# Shaping a minibinder for Immunity protein 61

The target is Immunity protein 61, from Actinomycetaceae, and this sequence may be just one domain of it: MSLDEPFFEELRLLAESSDALFMRNVFHPRSISISHAGDPVYHVAQLEDGQFAYGESTRNERIFFSFFSPDLDLVTRWFIYQAGESFRWAQRDYPSMYIPCYTYEQRPGYSLVEINKFDYTLQTPDRGILPMLMSDTLTNDYSRTVEFSYVCDIPVRDLLDSFLDPDGRPALEAFIVEE

Its site spans helices, strands and loops, mixing aromatic residues with acidic and basic ones.

The starting binder is a helical protein of 63 residues: MIERLKRMIKEILSSKNIVFKKRFPRGLSNLVNRFAKGFITEEEFLERLEELLEKFIEELREQ

Co-folded model of the target and the binder:
Amino acid sequence: MSLDEPFFEELRLLAESSDALFMRNVFHPRSISISHAGDPVYHVAQLEDGQFAYGESTRNERIFFSFFSPDLDLVTRWFIYQAGESFRWAQRDYPSMYIPCYTYEQRPGYSLVEINKFDYTLQTPDRGILPMLMSDTLTNDYSRTVEFSYVCDIPVRDLLDSFLDPDGRPALEAFIVEE
Amino acid sequence: MIERLKRMIKEILSSKNIVFKKRFPRGLSNLVNRFAKGFITEEEFLERLEELLEKFIEELREQ
């Protein structure tokens, strides 16, 4: 799979809906980048070996890639998660959204699997071990791998729609929190 | 070492009575990941950590 028109459309819609800069091939060959306020800039790229990667950069520095997969859907879900959270954070009228993120909040049926030092994937009930590596140190019991476990099997378009919708519909309603 | 840095972060947060209502700061987690993966040096990490914590504390005072 490449960064062709169908996935380009979902990422373009995310940027357009969040009034963000949408940039193609600016920071890396075969890449899409989204920036809401300049920092961080969120990136998805196809690497030389054909894998897809998600990363962030700040202050126009080089990209720190922290999520890798040959499965573009997985990388795209994580990209949408990051950009979508940024979008929601900027909205004054959106209710809070809390997706569990601590090791003691692991999604039932999903297990964190350490592949290398500070590189994790998930074992899931439907797919077994996912073909991915996510950088994670579990600092202060916080785990982005736990966060991803709650969204890793949501269809890309449903995930996008759920971040854009104030009430998290159709897939993230359960994570909306009233203050 | 990363375990030493994790303890330092926990101690700093405790000493400043910082309690995360929603989640651990994403920027802090990202900074630790960059250091753990060798993307930045310990000197760079400590400098950016100081900047990040000052920003985080200022945001808490505005709540």

All structures and binding effects here, however plausible, are computed rather than measured. Each candidate is built on the best design so far, the incumbent, and compared with it. Mutated residues always belong to the binder, and their contact partners to the target.

## The binder's second helix

Phe24 rests against target Asn140 and Tyr142, and its backbone hydrogen-bonds to Tyr102. Is F24V predicted to strengthen or weaken binding?

Prediction: Neither; binding stays about the same. Valine keeps only the Tyr142 contact, but binder Lys21 now bonds to Tyr102, perhaps compensating. The starting design remains the incumbent.

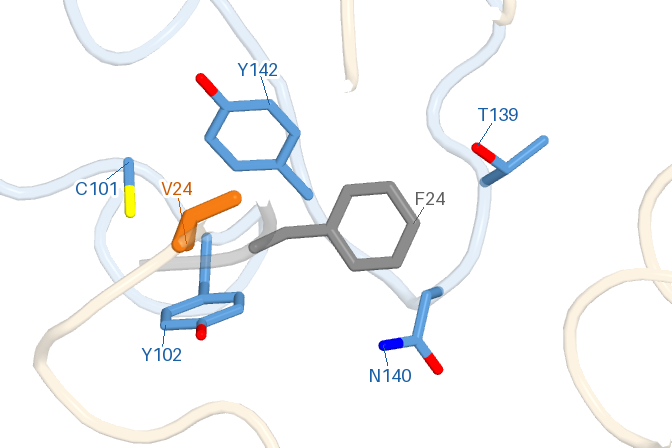
F24V near target Tyr102, Asn140 and Tyr142, with the old side chain gray, the new one orange and target residues blue. Each close-up shows one of several predicted models, with close polar atoms joined by dashes; the text counts only contacts that most of the models share.

Phe20 grazes target Tyr102 and Asn140, Asn33 hydrogen-bonds to Ser135 and Thr137, and Lys37 pairs with Asp119. The latter two also touch Phe64, as does Phe39, which lies in a loop against Arg62 and Ile63. Would F20Y/N33Y/K37V/F39Q be expected to mature affinity?

Prediction: No, it erodes affinity severely. No reliable bound arrangement emerges, so there are no new contacts to interpret. Disturbing three neighbors of Phe64 at once may be too much.

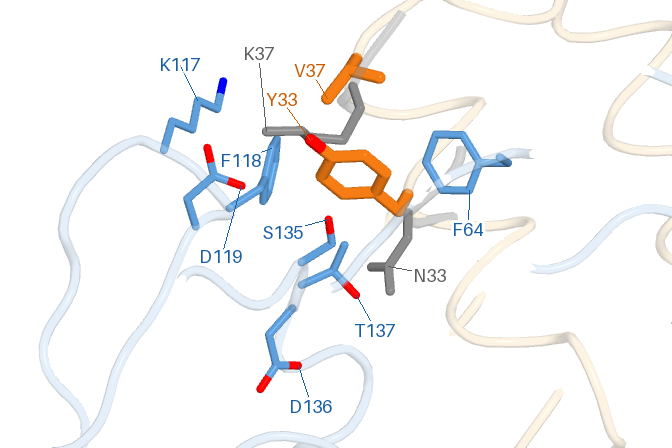
N33Y and K37V with target Phe64, Asp119, Ser135 and Thr137.

Asn33 lies against target Phe64 while hydrogen-bonding to Ser135 and Thr137. True or false: N33L alone would outperform the incumbent in modelled binding.

Prediction: True. The binder shifts, and leucine nestles against Phe64, Phe118, Ser135, Asp136 and Thr137. Nonpolar packing beside two aromatic rings probably repays the lost hydrogen bonds. N33L is carried forward.

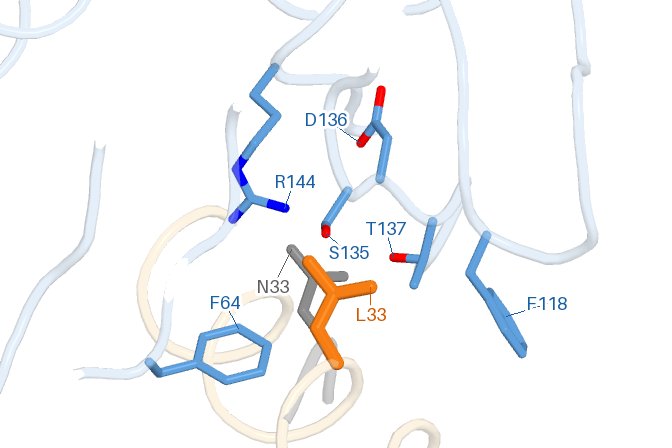
N33L with target Phe64, Phe118, Ser135, Asp136 and Thr137.

## Charged side chains on the second and third helices

Arg23 leans on target Trp89, and Leu28 brushes Thr139 and Asn140. On the third helix, Arg48 pairs with Glu61 close to the like-charged Arg59, and Glu51 pairs with Arg59. Imagine a binder differing only by R23Y/L28E/R48S/E51D. How would its computed affinity compare?

Prediction: It would be lower. Glu28 hydrogen-bonds to Asn140, but the other three positions lose touch with the target, and binder Lys22 loses Tyr81 and Glu85. No single mutation can be blamed.

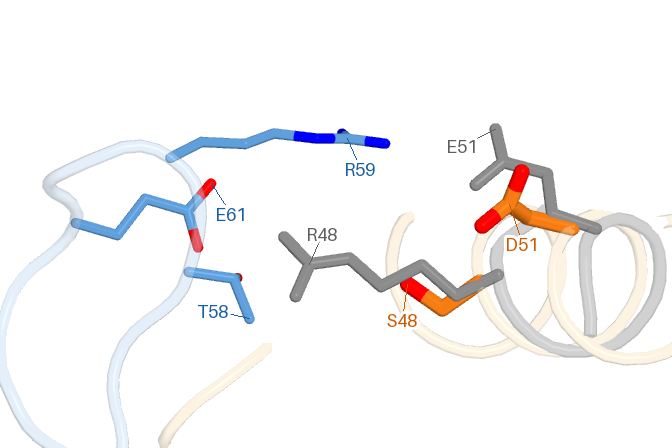
R48S and E51D with target Thr58, Arg59 and Glu61.

Arg26, on the second helix, forms salt bridges with target Glu85 and Glu147 and hydrogen-bonds to Tyr142. In which direction does R26H move predicted binding?

Prediction: Neither up nor down. Histidine keeps just the Tyr142 bond. The salt bridges may be worth little, since charged groups give up favorable hydration to pair. Arginine stays for now.

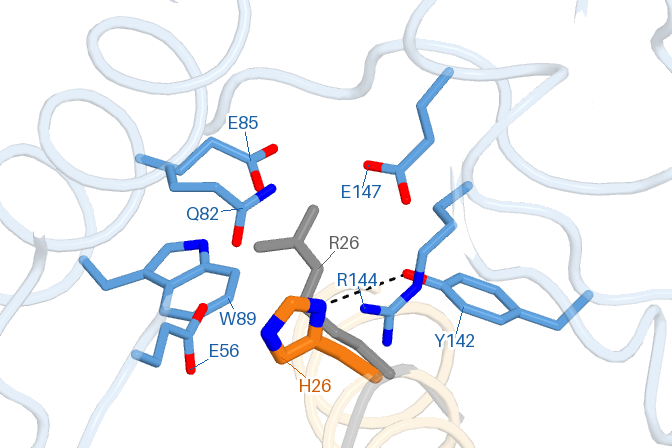
R26H with target Glu85, Tyr142 and Glu147.

Glu51 reaches from the third helix to target Arg59. True or false: E51Q changes modelled binding very little.

Prediction: True. Neutral glutamine makes no lasting contact, suggesting that this salt bridge is dispensable too. The incumbent stands.

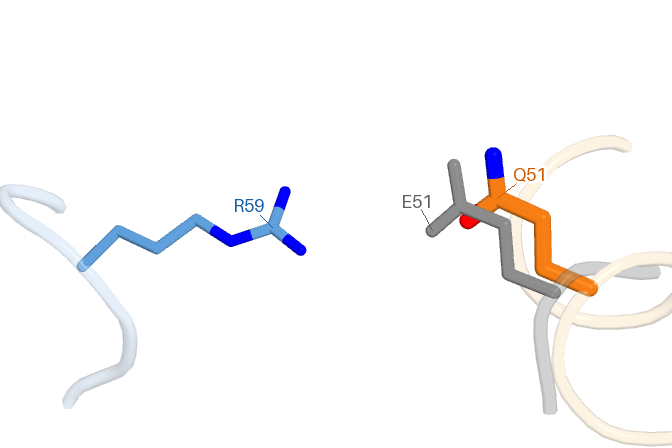
E51Q with target Arg59.

Arg26 still engages target Glu85, Glu147 and Tyr142. Is R26W predicted to strengthen or weaken binding?

Prediction: Neither, and it is not kept. Tryptophan hydrogen-bonds to Gln82, and its backbone to Arg144. This position apparently accommodates quite different side chains.

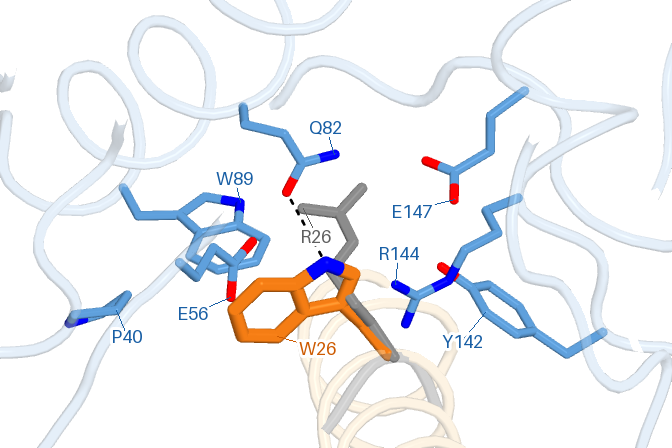
R26W with target Gln82, Tyr142, Arg144 and Glu147.

Lys22 pairs with target Glu85 and Glu147, bonds to Tyr81 and the Ile99 backbone, and lies against Tyr98 and Cys101. Asn30 bonds to Arg144, while Arg48 and Glu51 pair with Glu61 and Arg59. Would K22Q/N30A/R48L/E51I be expected to mature affinity?

Prediction: No, affinity stays flat. Gln22 retains Tyr98, Cys101 and Ile99 and hydrogen-bonds to Glu147, so it may substitute adequately for lysine. Ala30 hardly reaches Arg144, and positions 48 and 51 disengage. Nothing is carried forward.

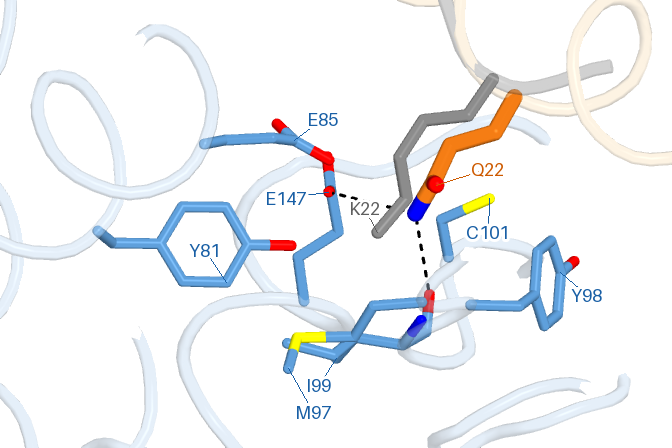
K22Q with target Tyr81, Glu85, Tyr98, Ile99, Cys101 and Glu147.

Arg48 sits between an attractive target Glu61 and a repulsive Arg59. True or false: R48H would outperform the incumbent in computed binding.

Prediction: False; the two tie, and arginine stays. Histidine hydrogen-bonds to Arg59. Removing an attraction and a repulsion together may simply cancel out.

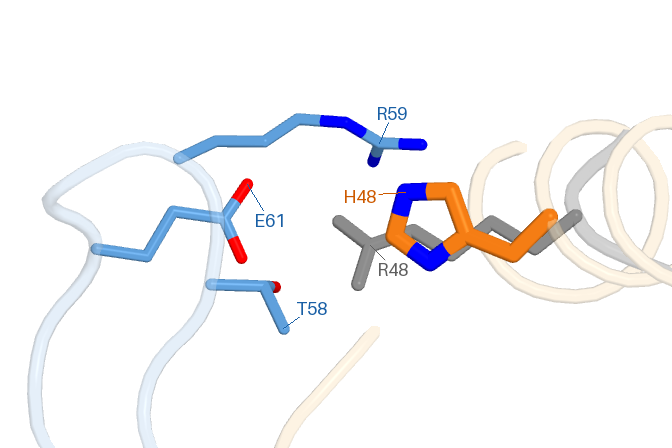
R48H with target Thr58, Arg59 and Glu61.

## The Phe64 patch and the loop before the second helix

Leu33 fills the space by target Phe64, Phe118 and residues 135 to 137. Imagine changing only this residue, with L33Y. How would predicted affinity compare?

Prediction: It would be far lower. Tyrosine keeps most of the packing and bonds to Ser135, but binder Lys37 loses Phe64 and Ser135, and Ser29 loses Arg144. The ring is probably too bulky, which may also bear on the earlier N33Y combination.

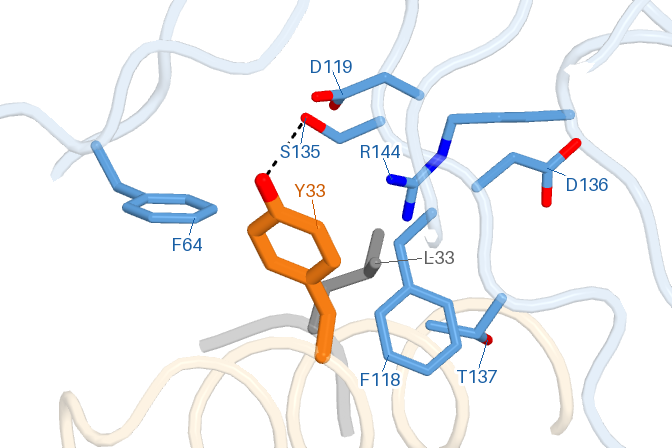
L33Y with target Phe64, Phe118, Ser135, Thr137 and Arg144.

Asn17, in the loop before the second helix, has no persistent target partner. In which direction does N17K move modelled binding?

Prediction: Upward. Lysine only skims Glu179, but binder Ile18 gains a backbone bond to it and packs against Trp89, while Leu13 meets Asn140. Charge attraction may draw the loop in, though so light a contact is not a full explanation. N17K joins the incumbent.

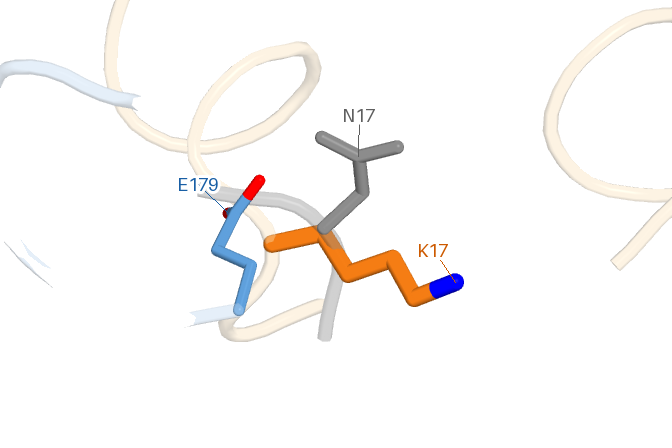
N17K with target Glu179.

## Along the length of the second helix

Pro25 touches target Tyr142, Arg26 engages Glu85, Glu147 and Tyr142, Gly27 has no regular partner, and Ala36 touches Phe118. True or false: P25L/R26H/G27Y/A36V changes computed binding very little.

Prediction: False; binding improves, and all four are kept. Leu25 spreads across Tyr102, Asn140 and Tyr142, His26 bonds to Gln82 and Tyr142, Val36 stays on Phe118, and Tyr27 remains unengaged. Broader packing may help, as may replacing proline and glycine, both poor helix formers. R26H made no difference alone earlier, and the others are not tested separately.

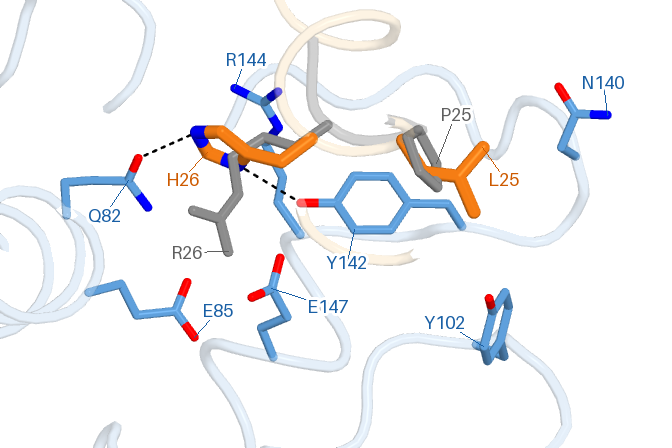
P25L and R26H with target Gln82, Tyr102, Asn140 and Tyr142.

Phe20 and Arg23 rest on target Trp89, Lys22 pairs with Glu85 and Glu147, and Phe39 covers Arg62, Ile63 and Phe64. Is F20Y/K22E/R23K/F39L predicted to strengthen or weaken binding?

Prediction: To weaken it greatly. Tyr20 and Lys23 keep Trp89, but Glu22 faces two like charges and Leu39 retains only Phe64. Repulsion is a likely contributor, since neutral Gln22 was tolerated. However, both combinations that alter positions 20 and 39 fare very poorly, so the cause remains uncertain.

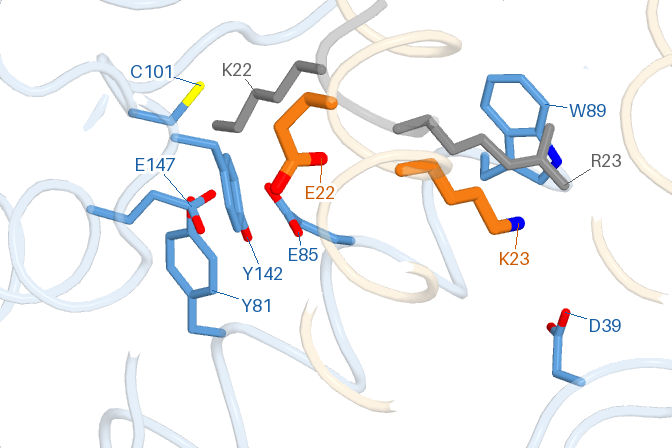
K22E and R23K with target Tyr81, Glu85, Trp89, Cys101 and Glu147.

Asn30 bonds to target Arg144, and Lys37 touches Phe64 and pairs with Asp119. Tyr27 and the third helix's Lys55 lack stable partners. Would Y27F/N30R/K37Y/K55D be expected to mature affinity?

Prediction: No, affinity stays flat, so the incumbent holds. Phe27 reaches Trp89, Arg30 pairs with Glu56, and Tyr37 packs on Phe64 and Phe118 while bonding to Asp119 and Ser135. Asp55 stays free. Repulsion between Arg30 and target Arg144, plus the loss of Trp89 contacts by binder Val19 and Phe20, may offset these gains.

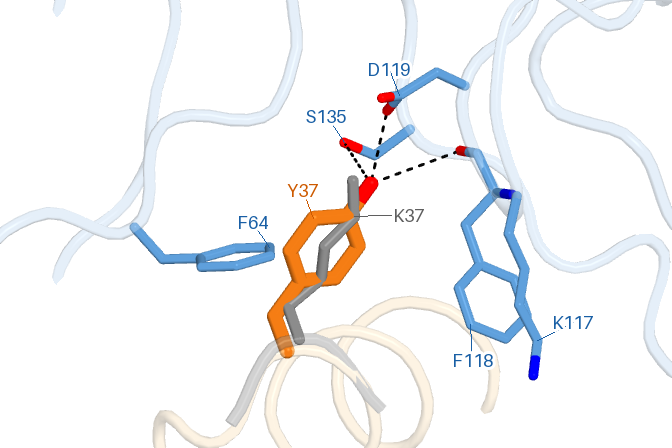
K37Y with target Phe64, Phe118, Asp119 and Ser135.

Leu25 lies across target Tyr102, Asn140 and Tyr142, and Leu33 against Phe64 and residues 135 to 137. Arg34 touches Phe64, and binder Glu59 grazes Trp89. True or false: L25F/L33V/R34K/E59D would outperform the incumbent in modelled binding.

Prediction: False; they tie, and the set is not kept. Phe25 holds the same partners, Val33 loses Thr137, Lys34 adds a salt bridge to Glu61, and Asp59 loses contact. These swaps preserve each side chain's character, which probably explains the small effect.

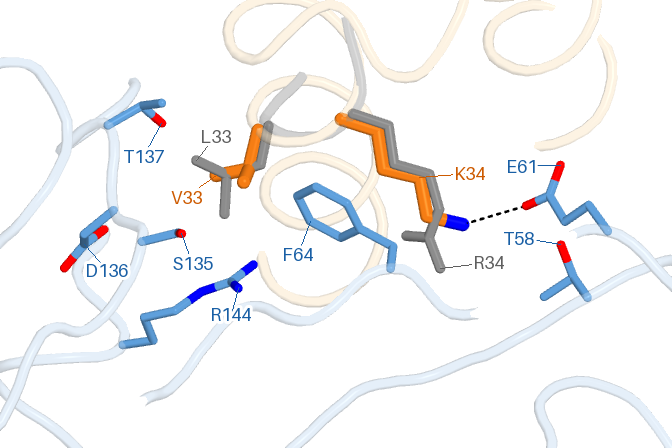
L33V and R34K with target Glu61, Phe64, Ser135, Asp136 and Thr137.

## The whole interface

The best design carries N17K/P25L/R26H/G27Y/N33L/A36V and is predicted to bind far better than the start, with a confidently modelled interface: MIERLKRMIKEILSSKKIVFKKRFLHYLSNLVLRFVKGFITEEEFLERLEELLEKFIEELREQ

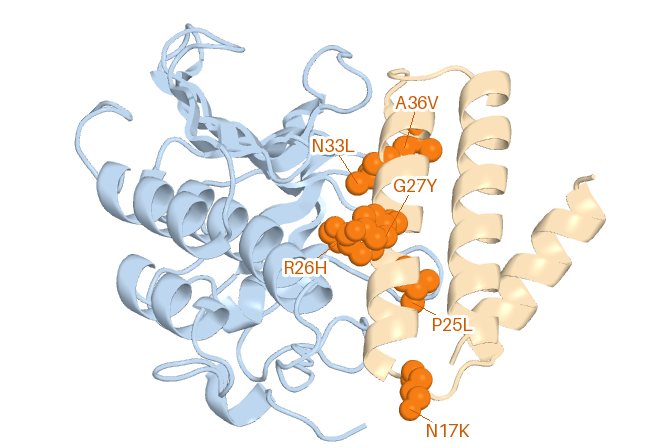
The final complex, with the target pale blue, the binder pale orange and side chains that differ from the start as orange spheres.

The predictions favor a second helix that presents nonpolar side chains to the target's aromatic patches. The clearest case is binder position 33, beside target Phe64: leucine beats asparagine, valine is tolerated in combination, and tyrosine should be avoided. Leucine or phenylalanine at 25 covers target Tyr102 and Tyr142, and valine at 36 meets Phe118. Binder Phe20 on target Trp89 and binder Phe39 on Arg62 to Phe64 seem prudent to keep, though neither is tested alone.

Among charges, the predictions favor lysine at binder position 17, near target Glu179, and a positive or neutral polar side chain at 22, where an acid would face target Glu85 and Glu147. Salt bridges from binder positions 26, 48 and 51 appear optional, and extra contacts alone do not ensure better predicted binding.